A tryptophan on one helix of PhzA, a phenazine biosynthesis protein from Pseudomonas fluorescens, is the landmark of our target site. Around it lie a phenylalanine, a valine, a loop proline and a pair of alanines, with charged residues at the edges. All structures and effects on binding here come from computation, and none has been measured.

The target sequence: MPGSLSSGGFNDHLELRRKNRATVDQYMRTNGEDRLRRHELFTPDGSGGSWNTETGEPLVFKGHAKLAALGVWLHQCFPDWQWHNVRVFETDNPNHFWVESDGRGTTRVPGYPEGYCENHYIHSFELDNGKITQNREFMNPFEQLRALGIPVPKIKREGIPAS

The starting design, a 77-residue minibinder: MKKKKPTDEEVKELMRKFLKIVMEKASNPEELSEEDQEVLEEFRELMAENGELDFFMEAFELVMEYDEETKKYKVKD

Computed backbone of the complex, before any changes:
Amino acid sequence: MPGSLSSGGFNDHLELRRKNRATVDQYMRTNGEDRLRRHELFTPDGSGGSWNTETGEPLVFKGHAKLAALGVWLHQCFPDWQWHNVRVFETDNPNHFWVESDGRGTTRVPGYPEGYCENHYIHSFELDNGKITQNREFMNPFEQLRALGIPVPKIKREGIPAS
Amino acid sequence: MKKKKPTDEEVKELMRKFLKIVMEKASNPEELSEEDQEVLEEFRELMAENGELDFFMEAFELVMEYDEETKKYKVKD
């Protein structure tokens, strides 16, 4: 029995995955002034944000206008920021990627002394045909506080149940 | 020492100057002029005194617009 020719679907997933991966790689290469145009990697209504906040609520920037403004802000606050040790994890979903990385750079946040941040990050990316629909950033906020010269309070562990 | 709180018009003008510098000179490794450096310092003081990304985001939207012909953001006329 001759096998039917296989076409479509499979190659679409492979090419889609490659296209999406290229966007994720490009995001993780943005440094310095590249951040001024990073919003272009997103769909027009796409969002990015931080999931580690002092309020417990995500800080989300939706749309190119807010993402463009964020890019300017981040460039001013972290002028030499670089991602390092980037490891990209593909998932069963061709539109979903996880990235582990380190980030480093000078901190020049208005109202705080100049400092240096070295931190560990996880980024989740959801994409649509090569554009980011959602980026979520997870990191250790205690390292960010230390970089800004903000004391990190000690947490007393006495009395915490072992189970 | 704290400065007097600027008017909305003064904030818009400072933001226009700041954003023009950033958008025109971010890709250029050439030195910033002394006047440019004064604008950048004034911007940093304003942000420090008002202290928030939300304040910056609102000011950005007041002075920037999307140019449909170029597909880029530009400072409003």

The binder's third helix lies against the target's Phe61, Ala69 and Trp73. Its first helix meets target Leu36 and Val72, its second reaches target Pro110, and its second strand sits beside target Ala68. Each candidate is made from the best design so far, the incumbent, and compared with it. Substitutions are always in the binder; take care to distinguish the binder's Tyr73 from the target's Trp73.

We begin with tryptophan in place of Phe18, which touches target Val72 and Gln76 from the first helix, and aspartate in place of Met47, which touches target Trp73 and Pro110 from the second. This pair greatly weakens predicted binding. No reliable pose emerges. Burying a charge against nonpolar rings is a plausible cause, though the bulkier tryptophan may contribute.

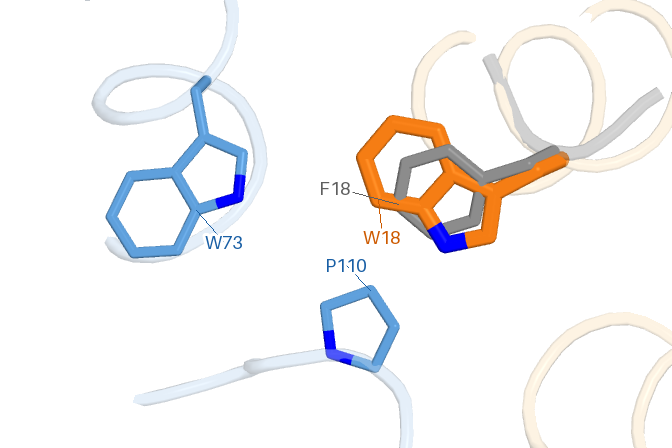
Tryptophan (orange) in place of Phe18 (gray), with the old binder overlaid on the new pose and target Trp73 and Pro110 in blue. Throughout, dashed lines are the polar contacts of just the one model drawn; only those that persist from model to model count as bonds in the text.

Next comes phenylalanine in place of Met57, a third-helix residue resting against target Phe61, Ala69 and Leu70. Following this substitution, the binder is predicted to bind more strongly. The ring keeps the same neighbours, while binder Glu61 loses its salt bridge to target Lys66. A larger, stiffer side chain probably fills this nonpolar patch better. This candidate becomes the incumbent.

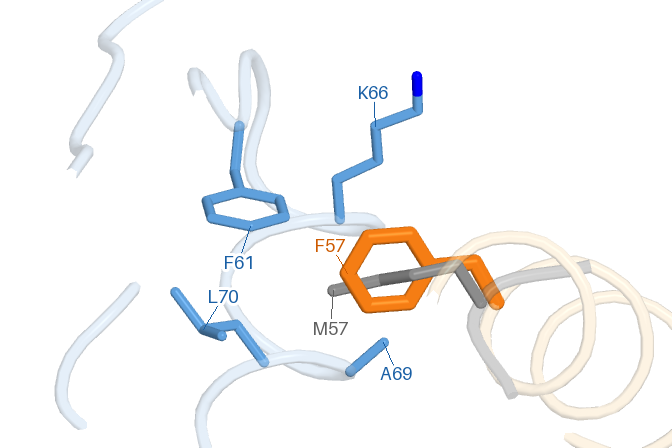
Phenylalanine in place of Met57, beside target Phe61, Lys66, Ala69 and Leu70.

Now put valine in place of that Phe57, lysine in place of Arg44, and glutamine in place of Lys71. Arg44, on the second helix, hydrogen-bonds to the backbone of target Arg108; Lys71, on the second strand, only grazes target Arg37 and Glu40. Candidate versus incumbent: they are predicted to bind about the same. Valine touches target Phe61, Lys66 and Ala69, lysine loses the backbone bond, and glutamine stays peripheral. Binder Leu53 picks up target Leu70, which may compensate. The incumbent stays.

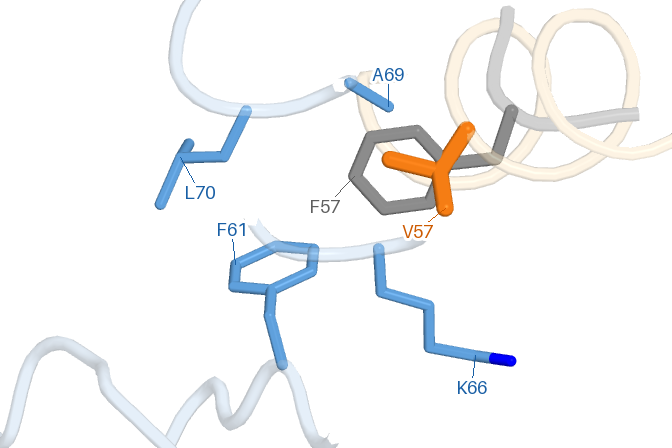
Valine in place of Phe57, beside target Phe61, Lys66, Ala69 and Leu70.

Consider tyrosine in place of both Phe18, next to target Val72 and Gln76, and Phe60, which covers target Ala68 and Ala69 from the third helix. Bearing these substitutions, the binder has roughly unchanged predicted strength, and neither is kept. Tyr18 hydrogen-bonds to target Gln76, as does binder Arg44, and Tyr60 still covers the alanines. New polar contacts may offset the lost contact with target Val72.

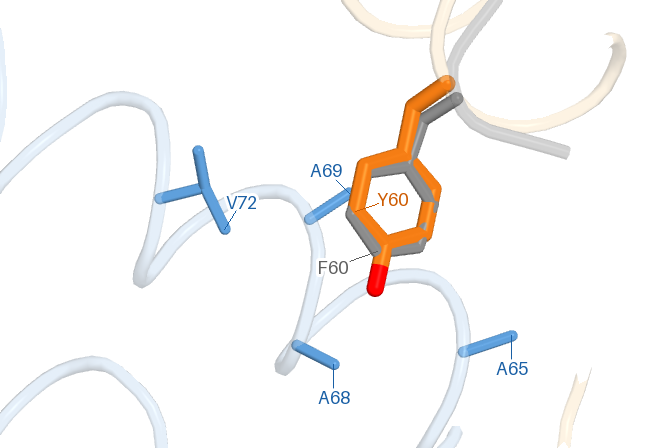
Tyrosine in place of Phe60, with target Ala65, Ala68, Ala69 and Val72.

Another candidate has leucine in place of Phe60, over those same alanines, and asparagine in place of Tyr73, a second-strand residue touching target His39 and Ala68. These substitutions sharply weaken modelled binding. The binder cannot be placed with confidence. Shrinking both rings while making one position more polar may leave the alanines poorly covered.

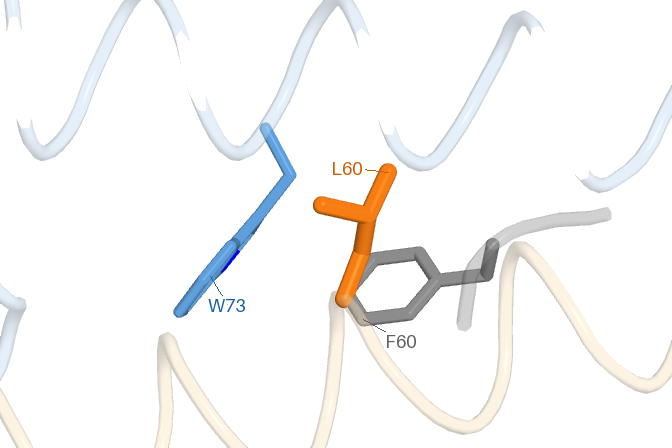
Leucine in place of Phe60, with the old binder overlaid on the new pose and target Trp73 drawn.

What about tyrosine in place of Phe18 alone, at its contact with target Val72 and Gln76? Following this substitution, predicted binding is far weaker. There is no dependable pose to inspect. A hydroxyl can be costly to bury, yet this one is tolerated alongside Tyr60, and the contacts do not explain the difference.

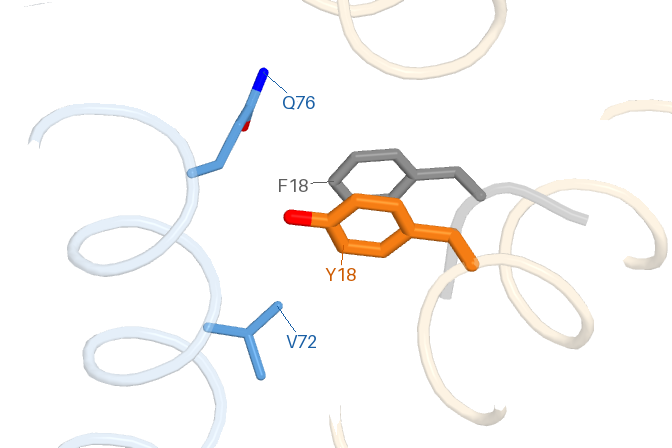
Tyrosine in place of Phe18, with target Val72 and Gln76.

Take alanine in place of Phe57, which meets target Phe61, Ala69 and Leu70, with methionine in place of Tyr73, which meets target His39 and Ala68. Against the incumbent, this candidate is predicted to bind far more weakly. Its placement is uncertain. Alanine may be too small for a patch where valine is tolerated, but the loss of the tyrosine could matter as much.

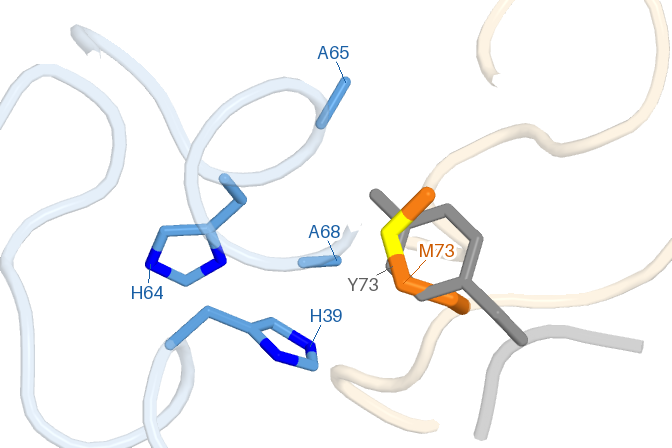
Methionine in place of Tyr73, with target His39, His64, Ala65 and Ala68.

Now phenylalanine goes in place of both Met23, which brushes target Leu36 and Val72 from the first helix, and Leu53, which lies against target Phe61 and Trp73 from the third. Bearing both, the binder is expected to bind slightly more strongly. Phe23 settles against target Val72. Phe53 adds target Ala69 and Leu70, while binder Phe57 gives up target Phe61 and Leu70 and gains Ala65. The rings partly trade territory, perhaps explaining the small gain. Both substitutions carry forward.

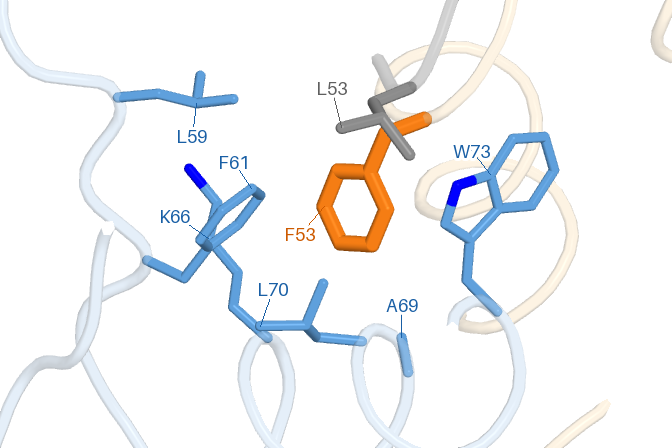
Phenylalanine in place of Leu53, among target Phe61, Ala69, Leu70 and Trp73.

The next candidate has serine in place of both Arg44 and Glu52, and tryptophan in place of Tyr73. Arg44 bonds to the target's Arg108 backbone, the loop residue Glu52 has no lasting contact, and Tyr73 touches target His39 and Ala68. Together these substitutions weaken predicted binding. The new tryptophan hydrogen-bonds to target His39 and also reaches Ala65, Ser44 loses the backbone bond, and Ser52 stays free. No single cause is isolated, but a new hydrogen bond evidently guarantees nothing.

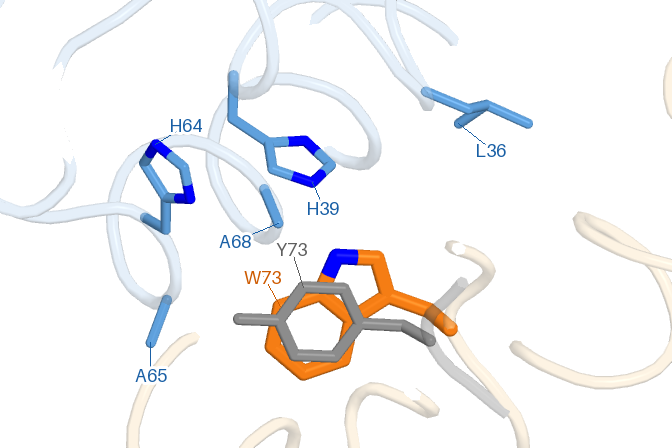
Tryptophan in place of Tyr73, near target Leu36, His39, Ala65 and Ala68.

Try tryptophan in place of both Phe60, over target Ala68 and Ala69, and Tyr73, against target His39 and Ala68. Following these substitutions, the binder is predicted to bind about as strongly as before. Trp60 extends to target Val72 and the other tryptophan hydrogen-bonds to target His39. However, binder Phe18 leaves target Val72 and binder Arg44 leaves target Arg108, so gains and losses may cancel. The incumbent stands.

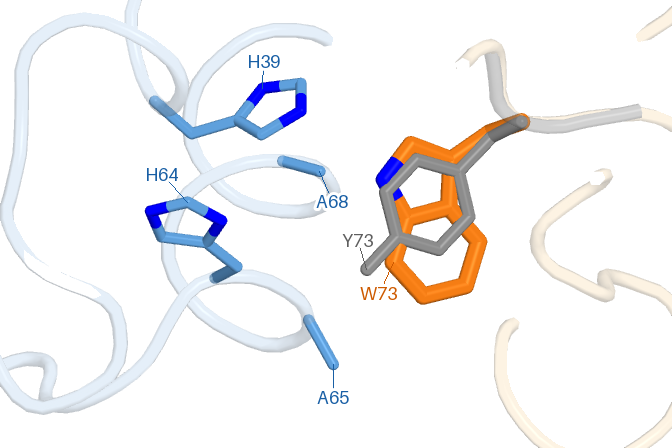
Tryptophan in place of Tyr73, near target His39, His64, Ala65 and Ala68.

Combine those two tryptophans, in place of Phe60 and Tyr73, with methionine in place of Phe53, whose ring spans target Phe61, Ala69, Leu70 and Trp73. Candidate versus incumbent: the candidate's computed binding is weaker. Met53 retains only target Phe61 and Trp73, Trp60 again reaches target Val72, and the hydrogen bond to target His39 is absent. Only the methionine distinguishes this from the previous candidate, so its narrower coverage seems costly in this particular setting.

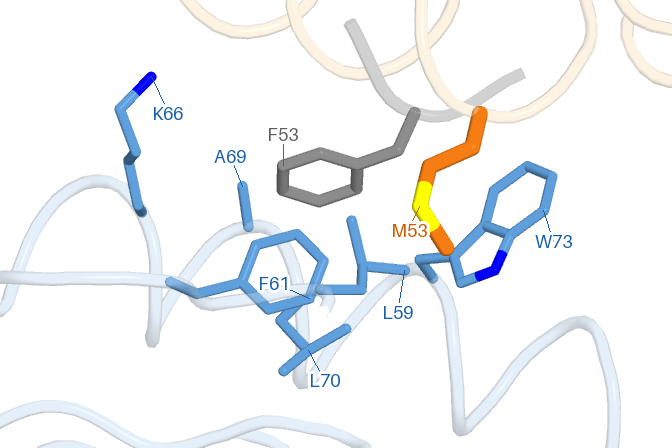
Methionine in place of Phe53, among target Phe61, Ala69, Leu70 and Trp73.

Next we have isoleucine in place of Val22, which touches target Leu36 from the first helix, and serine in place of Glu52, which has no regular partner. Bearing these substitutions, the binder is predicted to bind more strongly. The contacts are unchanged and leave the gain unexplained. Isoleucine might fit more snugly, or removing a charge near the nonpolar patch might help. Both enter the incumbent.

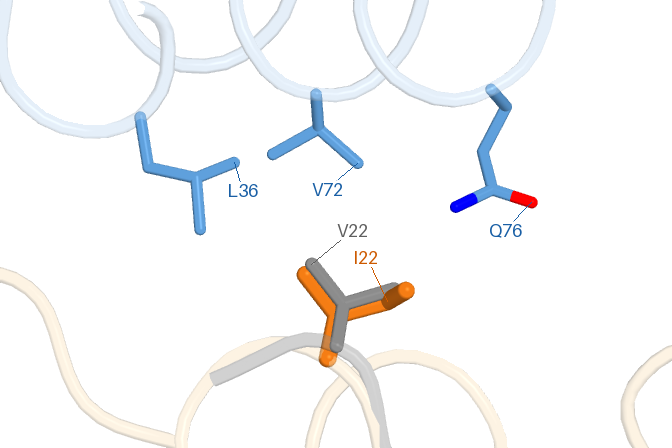
Isoleucine in place of Val22, with target Leu36, Val72 and Gln76.

Now take leucine in place of Pro6, methionine in place of Phe53, and tryptophan in place of Phe60. Pro6 is a loop residue without lasting target contact; Phe53 currently touches target Phe61, Lys66, Ala69, Leu70 and Trp73; Phe60 covers target Ala68 and Ala69. This combination strengthens predicted binding and becomes the incumbent. Met53 keeps to target Phe61 and Trp73, and Trp60 adds target Val72. Binder Phe57 regains target Phe61, while binder Phe43 and Ser52 meet target Trp73. Flexible methionine may let its neighbours settle here, although Met53 and Trp60 fare worse in the earlier combination, and no substitution can be credited alone.

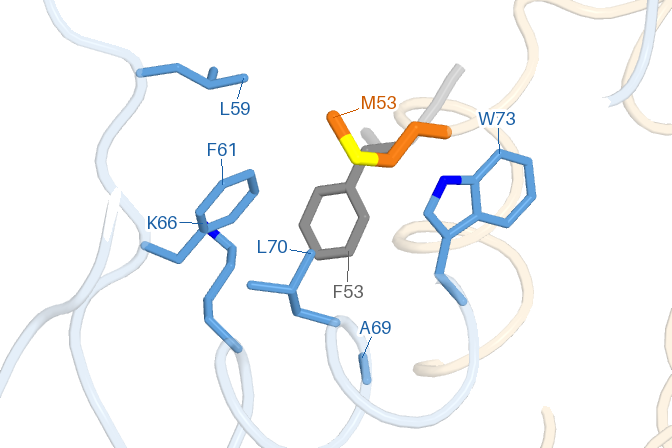
Methionine in place of Phe53, with target Leu59, Phe61, Lys66 and Trp73.

Consider valine in place of that Trp60, with isoleucine in place of Tyr73, which now touches target His39, His64, Ala65 and Ala68 and hydrogen-bonds to the Ala65 backbone. Following these substitutions, modelled binding is about as strong as before. Valine scarcely reaches target Ala69, and isoleucine holds only target Ala68. New contacts may compensate, including binder Met64 against target Ala65 and a bond from binder Ser52 to the target's Pro110 backbone. Neither substitution is kept.

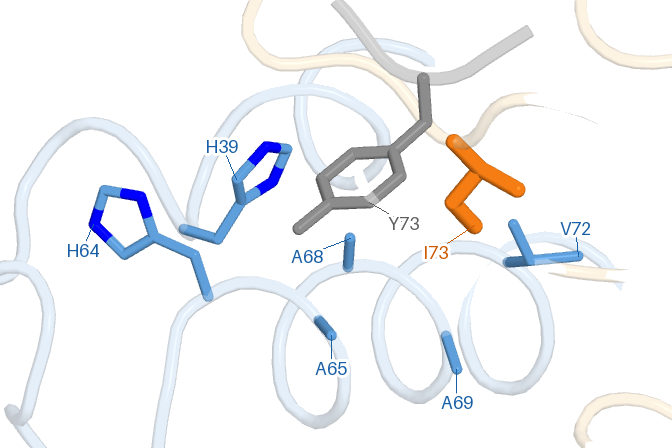
Isoleucine in place of Tyr73, with target His39, His64, Ala65 and Ala68.

Another candidate puts serine in place of Ala48, a second-helix residue against target Pro110, and phenylalanine in place of Trp60, over target Ala68, Ala69 and Val72. Set against the incumbent, it is predicted to bind far more weakly. Ser48 merely skims target Pro110 and Gly111, Phe60 misses target Val72, and binder Phe43 leaves target Trp73 and Gln76. Since earlier incumbents carry Phe60, a hydroxyl facing the proline is a reasonable suspect, though it is not tested alone.

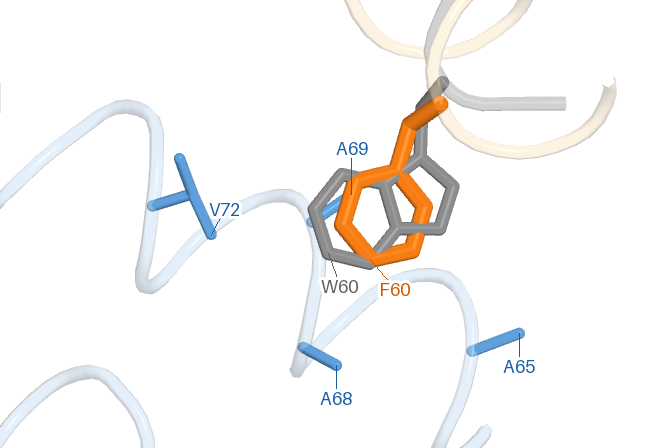
Phenylalanine in place of Trp60, with target Ala65, Ala68, Ala69 and Val72.

Now try only serine in place of Arg44, which in this incumbent rests on target Pro110. Bearing this substitution, the binder has essentially unchanged predicted strength, so the incumbent remains. Serine just grazes target Pro110 and Gly111, and binder Glu61 forms a salt bridge with target Lys66. The long arginine appears dispensable here.

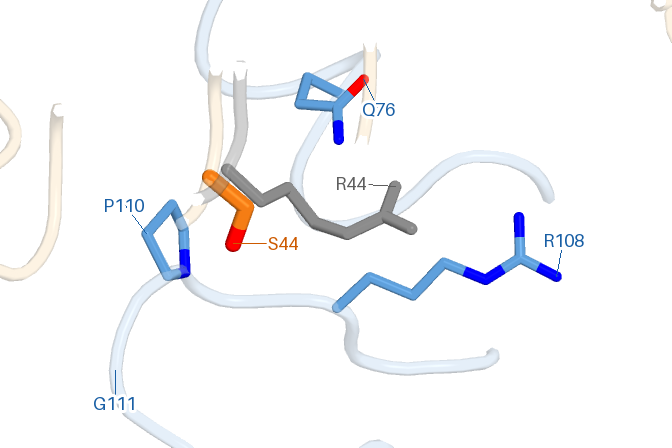
Serine in place of Arg44, near target Gln76, Arg108, Pro110 and Gly111.

Next is glutamine in place of Arg44, at target Pro110, with serine in place of Ala26, a loop residue touching target His75. The pair leaves predicted binding about as it is and is not carried forward. Glutamine preserves the proline contact. Ser26 lets go of target His75, but binder Ser27 hydrogen-bonds to it, probably an even exchange.

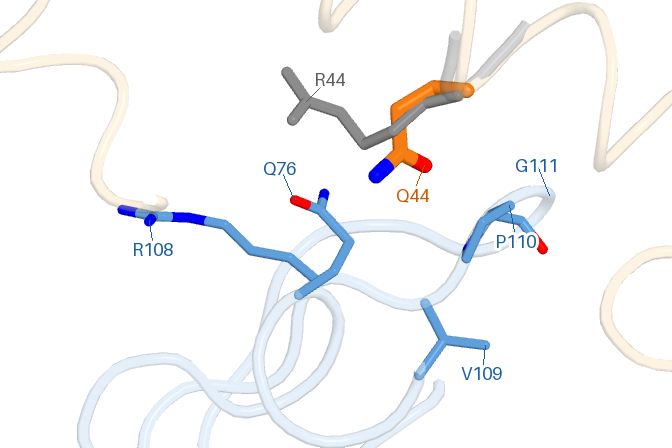
Glutamine in place of Arg44, near target Arg108, Val109 and Pro110.

Take tyrosine in place of Arg44, leucine in place of Met53, and methionine in place of Phe57. On the target, the arginine touches Pro110, the old methionine Phe61 and Trp73, and the phenylalanine Phe61, Lys66, Ala69 and Leu70. Following these substitutions, the binder is predicted to bind far more weakly. Tyr44 hydrogen-bonds to the backbone of target Arg108 and Val109, and Leu53 and Met57 keep most contacts. Yet binder Phe18, Phe23 and Phe43 lose target Val72, Leu36 and Trp73 respectively, suggesting that the new bonds cannot repay looser nonpolar packing.

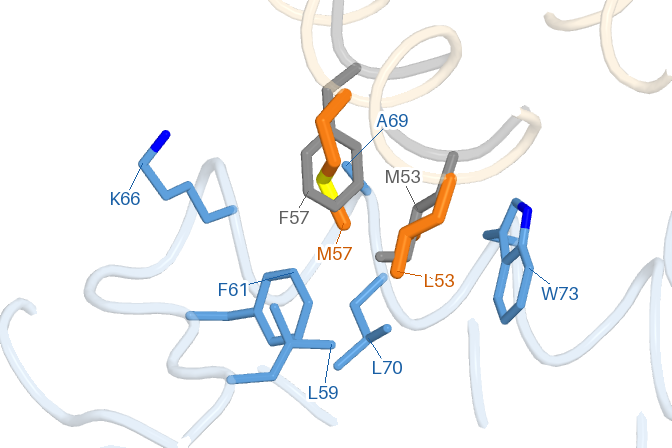
Methionine in place of Phe57 and leucine in place of Met53, among target Phe61, Ala69, Leu70 and Trp73.

The best design overall is the incumbent carrying Leu6, Ile22, Phe23, Ser52, Met53, Phe57 and Trp60. Its predicted binding is far better than the starting design's, and its interface is modelled with confidence.

Its sequence: MKKKKLTDEEVKELMRKFLKIIFEKASNPEELSEEDQEVLEEFRELMAENGSMDFFFEAWELVMEYDEETKKYKVKD

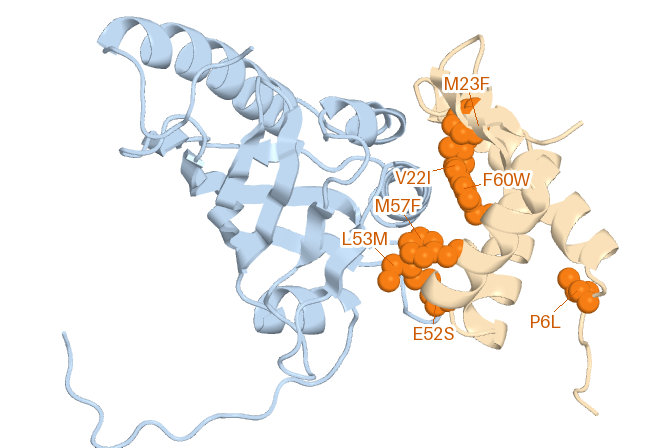
The final complex, with the target pale blue, the binder pale orange, and side chains that differ from the start as orange spheres.

The predictions favor a continuous nonpolar face over the target's Phe61, Ala69, Val72 and Trp73. Binder Met47, Met53, Phe56, Phe57 and Trp60 supply it, with phenylalanine at 57 the only gain isolated by a single substitution. Position 53 suits a sizeable hydrophobic residue whose best shape depends on its neighbours. Binder Phe18, Ile22 and Phe23 extend the face toward target Leu36 and Gln76, the small Ala48 fits against target Pro110, and binder Tyr73 covers target Ala65 and Ala68. Positions 60 and 73 also tolerate valine and isoleucine together, and position 44 accepts serine or glutamine.

The predictions disfavor tyrosine alone at binder position 18. With less certainty, because they come in combinations, they also disfavor a charge at 47, a hydroxyl at 48, alanine at 57, and asparagine or methionine at 73. Above all, they favor preserving the hydrophobic fit over adding hydrogen bonds at its edge.